Researcher: The target is toxin CcdB from Novosphingopyxis.

Target sequence: MAQYDLHRSDIDGTLLLNIQSDLMSHLVNRVVIPVQPPGLAPLPAQRLNPSFDILGEAQILVTQFLSTVPVEALGEVVANLAEHHFQISGAVDMLLQGV

Starting minibinder sequence: SEEEEREVREKIRSRRNFLKRARRRIEDPEVSESLLLIFIVAMEMFIKSLDFVLEMPDVSEETKREARKLRRSLRRGLGRAIERLEEKMEERRQ

A model of the two together, with the target as the first chain:
Amino acid sequence: MAQYDLHRSDIDGTLLLNIQSDLMSHLVNRVVIPVQPPGLAPLPAQRLNPSFDILGEAQILVTQFLSTVPVEALGEVVANLAEHHFQISGAVDMLLQGV
Amino acid sequence: SEEEEREVREKIRSRRNFLKRARRRIEDPEVSESLLLIFIVAMEMFIKSLDFVLEMPDVSEETKREARKLRRSLRRGLGRAIERLEEKMEERRQ
């Protein structure tokens, strides 16, 4: 699995973006951010919650739900979002301004 | 452009502020492994972003010097965060 792989969760079928550092890929946990369709996502904030076209569907990065999960929770890779790394890192930047 | 220069400088300031706050949390004896891992991911992302800044032709040499300085500081912070994570993982095994 690679950084920015979008996984379908084996636990509940939700879409989880792996942002785990390649430096830490030996660990049993992964840092992930869920993506959700506009009707299911919380009210999006401009730069915090960028929208991407994934397999023809709009999906919102729900950066405020960033978490860690066991690697076993990550199922099938359905896309890779590396082309959007600039927006993703910007969203993480926005999230971390509050820490 | 002038706008690109301004945006880059804003990102440098924001990420410098993040690093200042992160350093305090990294050294906190009570810091969680999850928070350390999140900081490691963020710092790596920011280092890679600064690599792109250094290749931008429209960014001033003054701003590139600041970007290189921040990248060095982020690399030091990243190394320290990894050390702290490894220490906490070793404590958990014992």

Modeller: All structures and binding effects here are computed predictions, not laboratory measurements.

Researcher: The first round is Val41→Ile, in the binder's second helix. Would dropping it mean missing a better binder?

Modeller: No, drop it; predicted binding falls sharply. Val41 rests against the target's Ile19, Gln20 and Val31, and with isoleucine no reliable complex emerges. The mutation adds just one carbon, which suggests there is little spare room here.

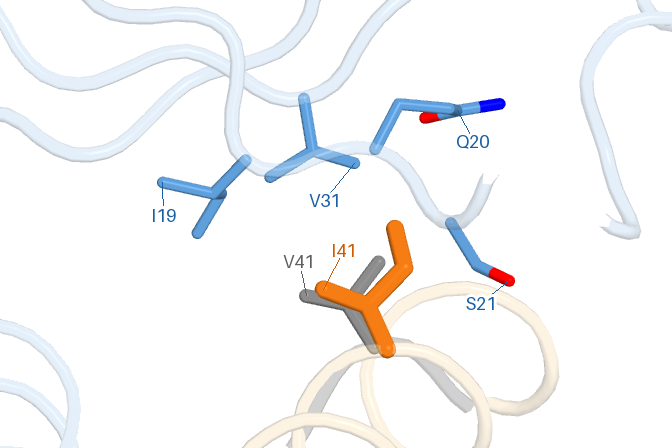
Val41→Ile, with the old side chain in gray, the new one in orange, and target Ile19, Gln20, Ser21 and Val31 in blue. Each close-up shows one of several predicted models, with close polar atoms joined by dashes; a bond that most other predictions lack is treated as absent in the text.

Researcher: Does Ser34→Tyr/Ile40→His increase binding, decrease it or leave it unchanged?

Modeller: It decreases predicted binding. In the baseline, still the starting design, Ser34 hydrogen-bonds to target Thr68 and Ile40 lies against target Met24. The mutant cannot be placed with confidence. Tyrosine may be too bulky, or histidine too polar beside methionine, but the pair doesn't separate those explanations.

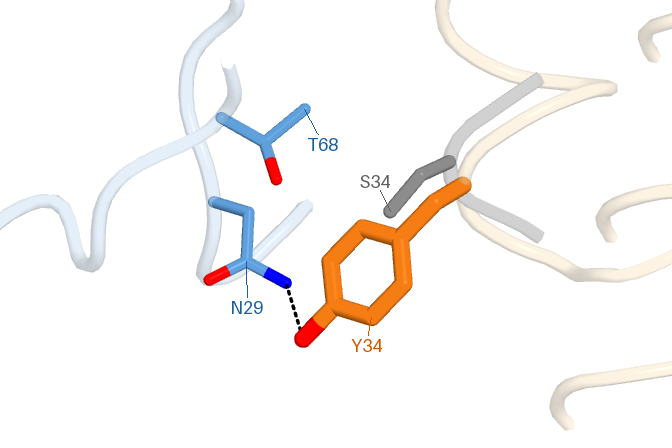
Ser34→Tyr beside target Asn29 and Thr68.

Researcher: Evaluate Leu37→Ile/Ala42→Glu: better, worse or equivalent?

Modeller: A far worse binder, by prediction. On helix 2, Leu37 contacts target Gln20, Met24, Leu27 and Val31, while Ala42 grazes target Val92 and Leu96. The mutant has no dependable binding position. Isoleucine's earlier branch could spoil the fit, and glutamate would bring a charge beside hydrophobic residues.

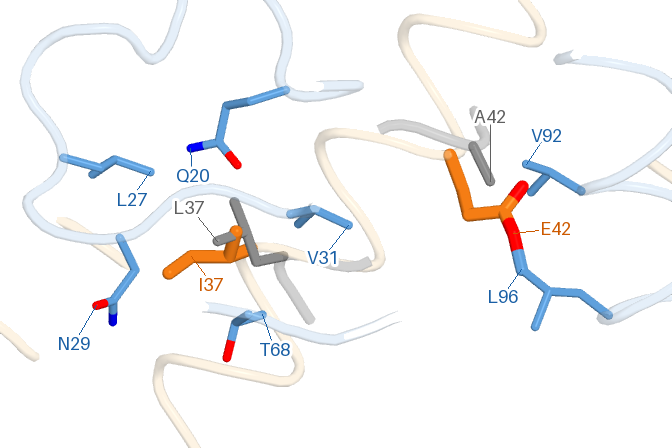
Leu37→Ile/Ala42→Glu among target residues including Gln20, Leu27, Val31, Val92 and Leu96.

Researcher: Would I lose a better binder by discarding Ser34→Glu/Met45→Gln?

Modeller: No, modelled binding is much weaker, with no convincing complex. Ser34 normally bonds to target Thr68, and Met45 reaches from helix 2 into a largely hydrophobic patch of target Tyr4, Ile19, Ser89 and Val92. Burying glutamine's polar amide there could be costly, although this round doesn't isolate it.

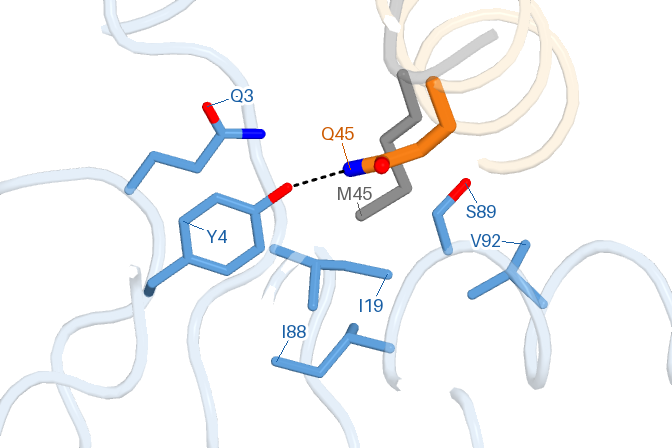
Met45→Gln with target Tyr4, Ile19, Ile88, Ser89 and Val92.

Researcher: How would you classify the effect of Ala42→Ser on binding?

Modeller: Decreased, in the prediction. Alanine only brushes target Val92 and Leu96, yet adding a hydroxyl leaves the binder's placement uncertain. I infer that a polar group would shed water here without finding a hydrogen-bond partner. Even a light contact can be selective.

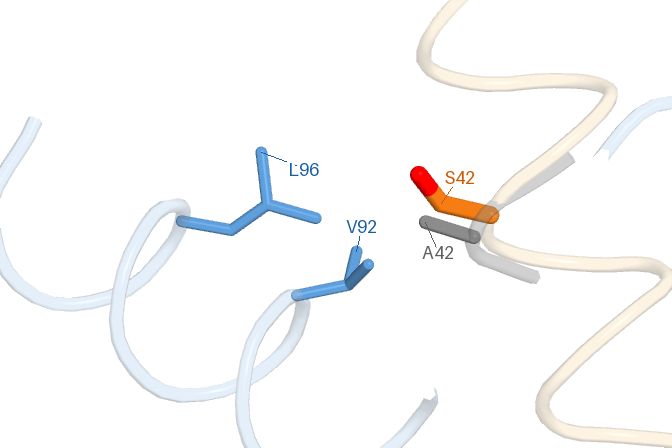
Ala42→Ser beside target Val92 and Leu96.

Researcher: Is Phe18→Val/Ser34→Glu a better, worse or equivalent binder?

Modeller: A better one, as modelled, and it becomes the baseline. On helix 1, Phe18 touched target Leu96, while valine touches both Leu96 and Gln97. Glu34 keeps a hydrogen bond to target Thr68 and also lies against it, though binder Ile38 loses contact with target Val31. The compact valine or longer glutamate may fit better, but neither earns the credit alone. Glutamate's acceptance here also points toward Met45→Gln as the earlier problem.

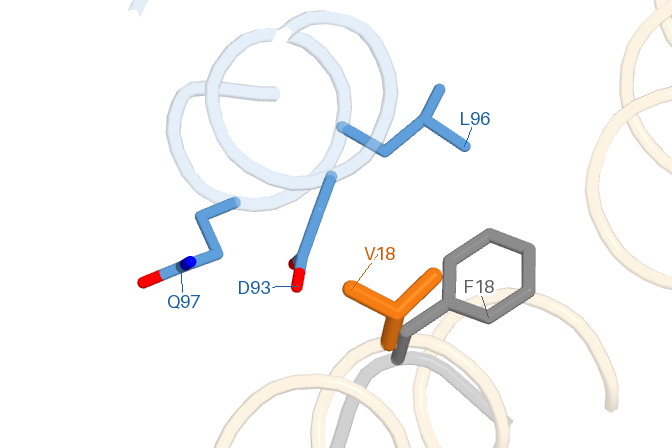
Phe18→Val with target Asp93, Leu96 and Gln97.

Researcher: I'm tempted to drop Lys11→Phe/Ala42→Val. Would I miss an improvement?

Modeller: No, predicted binding declines steeply. Lys11, on helix 1, only skims target Asp93, as Ala42 does target Val92 and Leu96, and the mutant yields no trustworthy arrangement. Losing a positive charge near aspartate could matter, or valine could crowd a space suited to alanine.

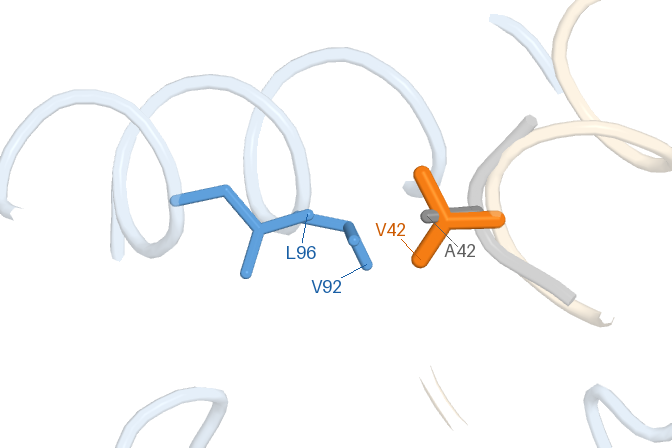
Ala42→Val beside target Val92 and Leu96.

Researcher: With Ser14→Pro, does binding rise, fall or hold steady?

Modeller: It is predicted to hold about steady, so the baseline keeps serine. Ser14 hydrogen-bonds to target Asp93 and Gln97, whereas proline simply leans against Gln97. Proline also tends to disturb helices, so the contacts don't readily explain why helix 1 tolerates it.

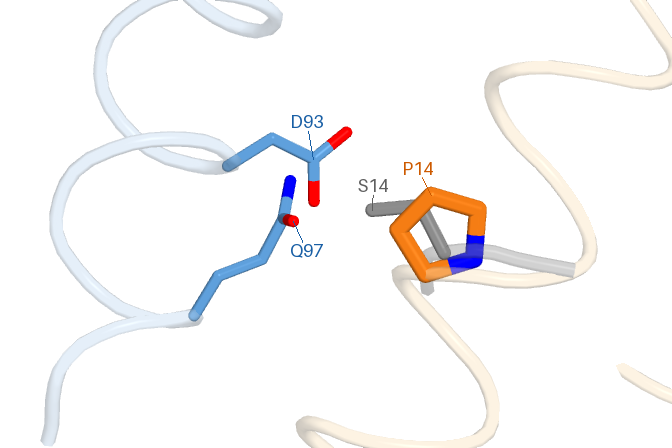
Ser14→Pro with target Asp93 and Gln97.

Researcher: What is the verdict on Ile38→Phe: better, worse or equivalent?

Modeller: Worse, by prediction. Ile38, on helix 2, touches target Leu66. Phenylalanine also reaches target Val92, Leu95 and Leu96, and binder Phe39 picks up Leu96, but binder Met45 loses target Ile88. The ring may shift the helix and disturb packing farther along, so extra contacts need not help.

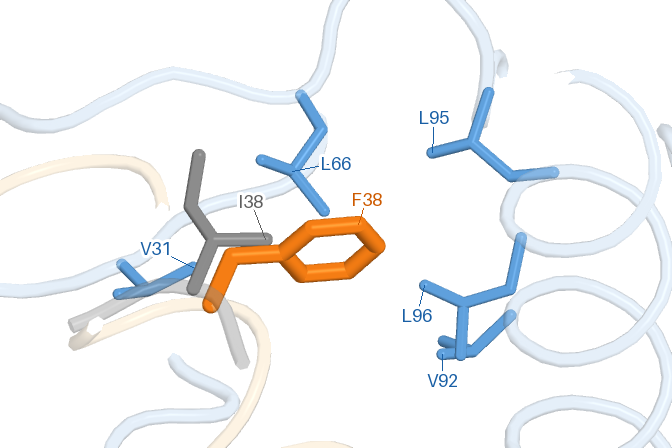
Ile38→Phe among target Val31, Leu66, Val92, Leu95 and Leu96.

Researcher: Would discarding Val41→Ala/Glu55→Lys mean missing a better binder?

Modeller: Yes, keep it; it is predicted to bind better and becomes the baseline. Of valine's target partners, Ile19, Gln20 and Val31, alanine retains only Ile19. Together with the isoleucine result, this suggests that a small residue lets helix 2 settle more comfortably. Binder position 55 makes no lasting target contact either way, but its charge reversal could still contribute.

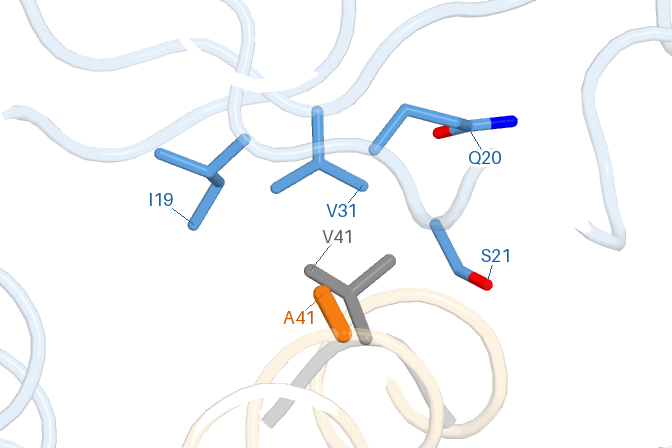
Val41→Ala with target Ile19, Gln20, Ser21 and Val31.

Researcher: Is binding increased, decreased or unchanged by Ser49→Val?

Modeller: Computed binding is decreased. Ser49, on helix 2, hydrogen-bonds to target His85 and touches Phe86, and valine keeps only the latter contact. Elsewhere, binder Arg25, Ile38 and Leu78 gain contacts, while Ser14 and Phe46 lose theirs with target Asp93 and Val18 loses target Leu96. The site seems to prefer a side chain that can hydrogen-bond.

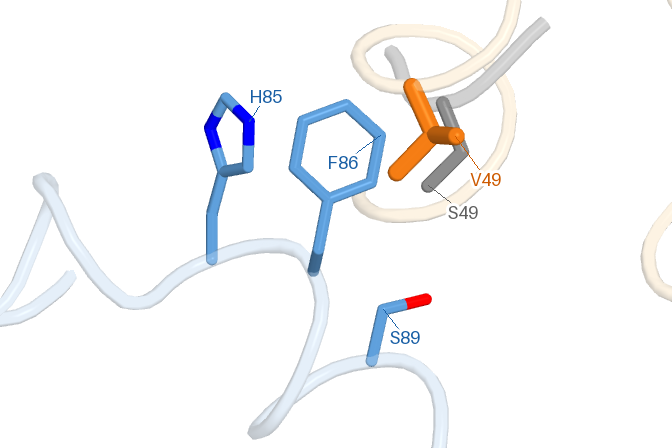
Ser49→Val beside target His85, Phe86 and Ser89.

Researcher: How does Glu44→Asn/Met45→Thr compare with the baseline?

Modeller: It is a much worse binder in the prediction, with no reliable docking. Glu44 hydrogen-bonds to target Ser21, while Met45 nestles among target Tyr4, Ile19, Ser89 and Val92 and bonds through its backbone to His85. Both replacements are shorter and may fall short of their partners, though their effects aren't separable.

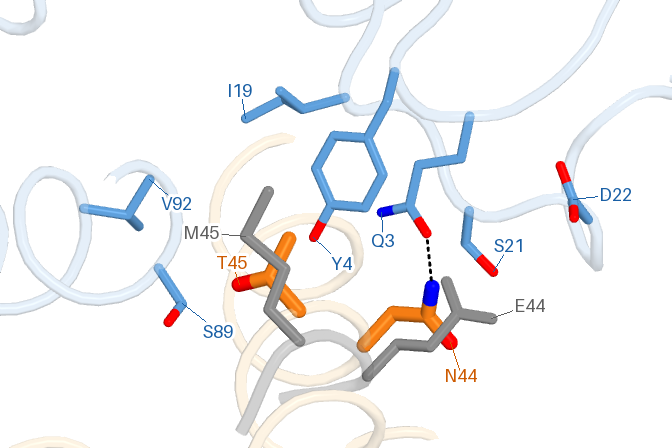
Glu44→Asn/Met45→Thr with target residues including Tyr4, Ile19, Ser21, Ser89 and Val92.

Researcher: If I set aside Arg15→Tyr/Lys48→Leu, do I miss a better binder?

Modeller: No, expected binding is far weaker. Arg15's salt bridge to target Asp93 gives way to simple packing, and Lys48's hydrogen bond to target Gln3 is replaced by leucine touching His85. Binder Lys11, Ser14 and Phe52 gain contacts, but these apparently cannot make up for the lost polar interactions and positive charges.

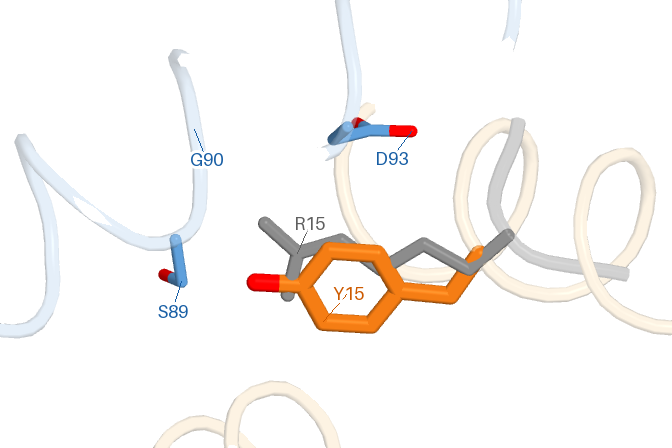
Arg15→Tyr beside target Ser89, Gly90 and Asp93.

Researcher: Which way, if any, does Arg21→Phe/Ile38→Val move binding?

Modeller: Down, as modelled. Arg21, on helix 1, hydrogen-bonds to the backbone of target Leu96 and Gln97. Phenylalanine's ring cannot do that and rests on target Val99 instead. Val38 still touches target Leu66, and binder Phe52 gains target His85. The lost backbone bonds are a plausible cause, though shortening residue 38 may also cost something.

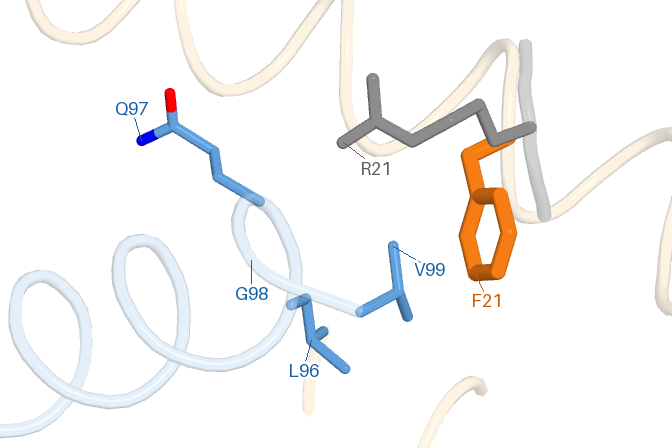
Arg21→Phe with target Leu96, Gln97, Gly98 and Val99.

Researcher: Evaluate Lys48→Phe/Phe52→Trp: better, worse or equivalent?

Modeller: Far worse in predicted binding. On helix 2, residue 48 trades its hydrogen bond to target Gln3 for contact with His85, while Trp52 meets target Phe86 as phenylalanine did. Both hydrophobic replacements of Lys48 accompany large declines, hinting that its amine matters, but each comes with another mutation.

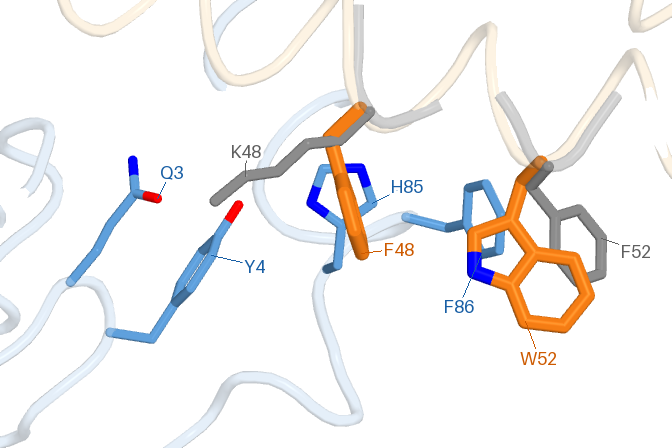
Lys48→Phe/Phe52→Trp with target Gln3, Tyr4, His85 and Phe86.

Researcher: Would leaving out Arg21→Ala/Leu78→Tyr cost me a better binder?

Modeller: No, predicted binding drops greatly, and the complex becomes uncertain. Alanine cannot supply Arg21's bonds to the backbone of target Leu96 and Gln97. Leu78, on helix 3, only grazes target Leu23, and tyrosine might crowd that spot. Losing arginine is again a suspect, without being isolated.

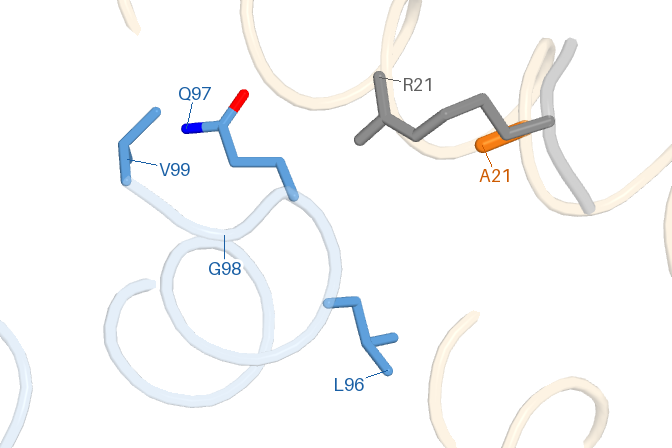
Arg21→Ala with target Leu96, Gln97, Gly98 and Val99.

Researcher: Classify binding with Ser49→Asp: increased, decreased or unchanged?

Modeller: Greatly increased, by prediction, making this the baseline. Aspartate keeps serine's hydrogen bond to target His85 and its contact with Phe86, and adds a hydrogen bond to target Ser89. Binder Ser14 also gains a backbone bond to target Gln97. The carboxylate probably suits this site because it can bridge both polar partners, which valine cannot do.

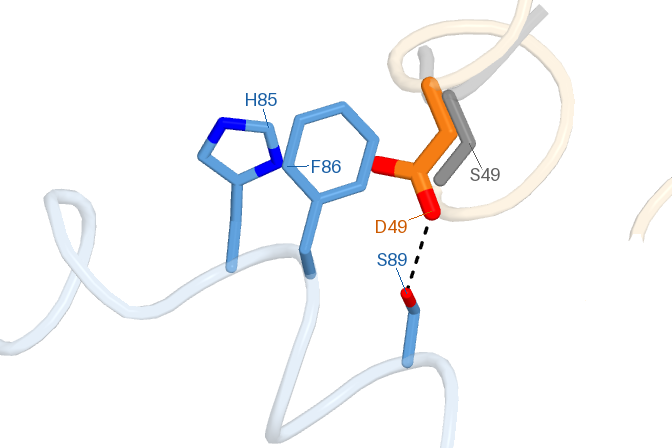
Ser49→Asp beside target His85, Phe86 and Ser89.

Researcher: Is Arg24→Lys/Asp51→Glu better, worse or equivalent?

Modeller: About equivalent in modelled binding, so the baseline stays. These positions, on helices 1 and 2, have no persistent target contact before or after. Both mutations also preserve charge, which fits the lack of a clear effect.

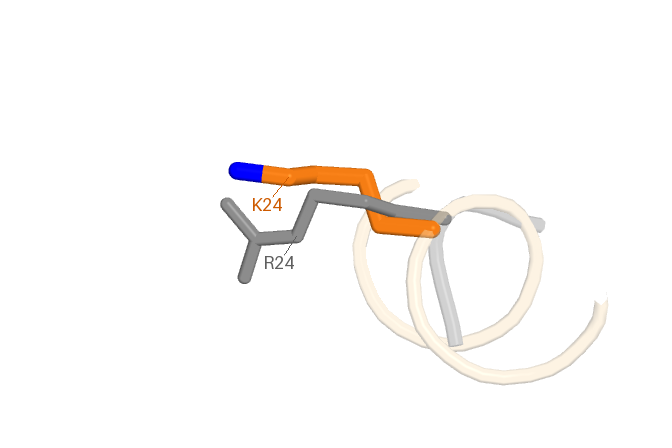
Arg24→Lys, with no target residue near enough to be drawn.

Researcher: Would dropping Ser14→Gly/Asp49→Ser mean missing an improvement?

Modeller: No, drop it; predicted binding is much weaker. Gly14 loses the hydrogen bonds to target Asp93 and Gln97, and Ser49 loses those to target His85 and Ser89, leaving only glancing contacts. Binder Glu34 also loses its bond to the backbone of target Thr68, and Phe46 its contact with target Ser89. Undoing the aspartate probably explains much of this, though flexible glycine may also loosen helix 1.

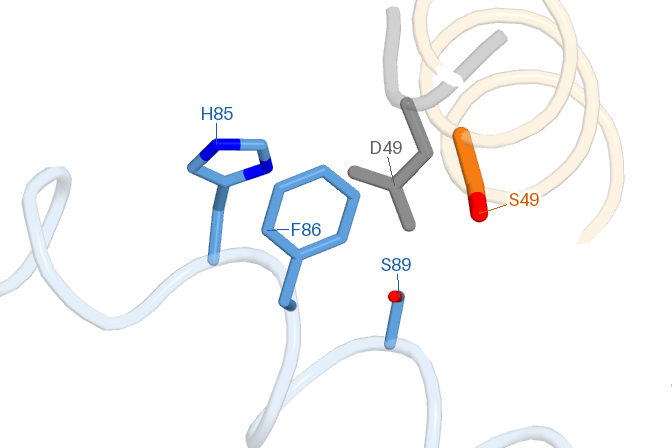
Asp49→Ser beside target His85, Phe86 and Ser89.

Researcher: Which design comes out best overall?

Modeller: The one carrying Phe18→Val/Ser34→Glu/Val41→Ala/Ser49→Asp/Glu55→Lys. It is predicted to bind far better than the start, and its interface is modelled with confidence.

Final sequence: SEEEEREVREKIRSRRNVLKRARRRIEDPEVSEELLLIFIAAMEMFIKDLDFVLKMPDVSEETKREARKLRRSLRRGLGRAIERLEEKMEERRQ

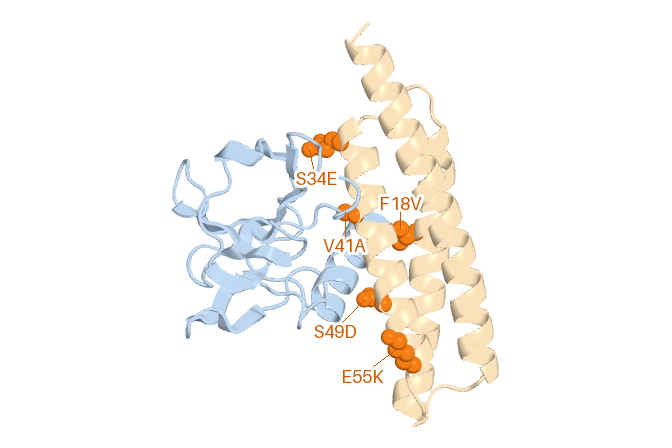
The final complex, with the target in pale blue, the binder in pale orange and side chains that differ from the start as orange spheres.

Researcher: So what does this target want from a binder?

Modeller: The predictions favor a closely fitted hydrophobic face on helix 2. Met45 sits among target Tyr4, Ile19, Ile88, Ser89 and Val92. Ile38 meets target Leu66, and the binder's Phe39, Phe46 and Phe52 lie along the target helix. Leu37 and Ile40, joined by Ile82 and Met89 from helix 3, cover the patch formed by target Met24 and Leu27. At binder positions 41 and 42, small alanines fare best among the residues tried.

Around that face, they favor matched polar groups. The clearest case is Asp49, bridging target His85 and Ser89. Arg15 pairs with target Asp93, Arg21 with the target backbone at Gln97, Glu34 with target Thr68, Glu44 with target Ser21, and Lys48 with target Gln3. Support for those five, and for compact Val18 against target Leu96 and Gln97, comes only from paired mutations.

The predictions disfavor extra bulk at binder positions 38 and 41, a hydroxyl at 42 and valine at 49. With less certainty, they also argue against polar replacements for Met45 and hydrophobic replacements for Arg15, Arg21 or Lys48.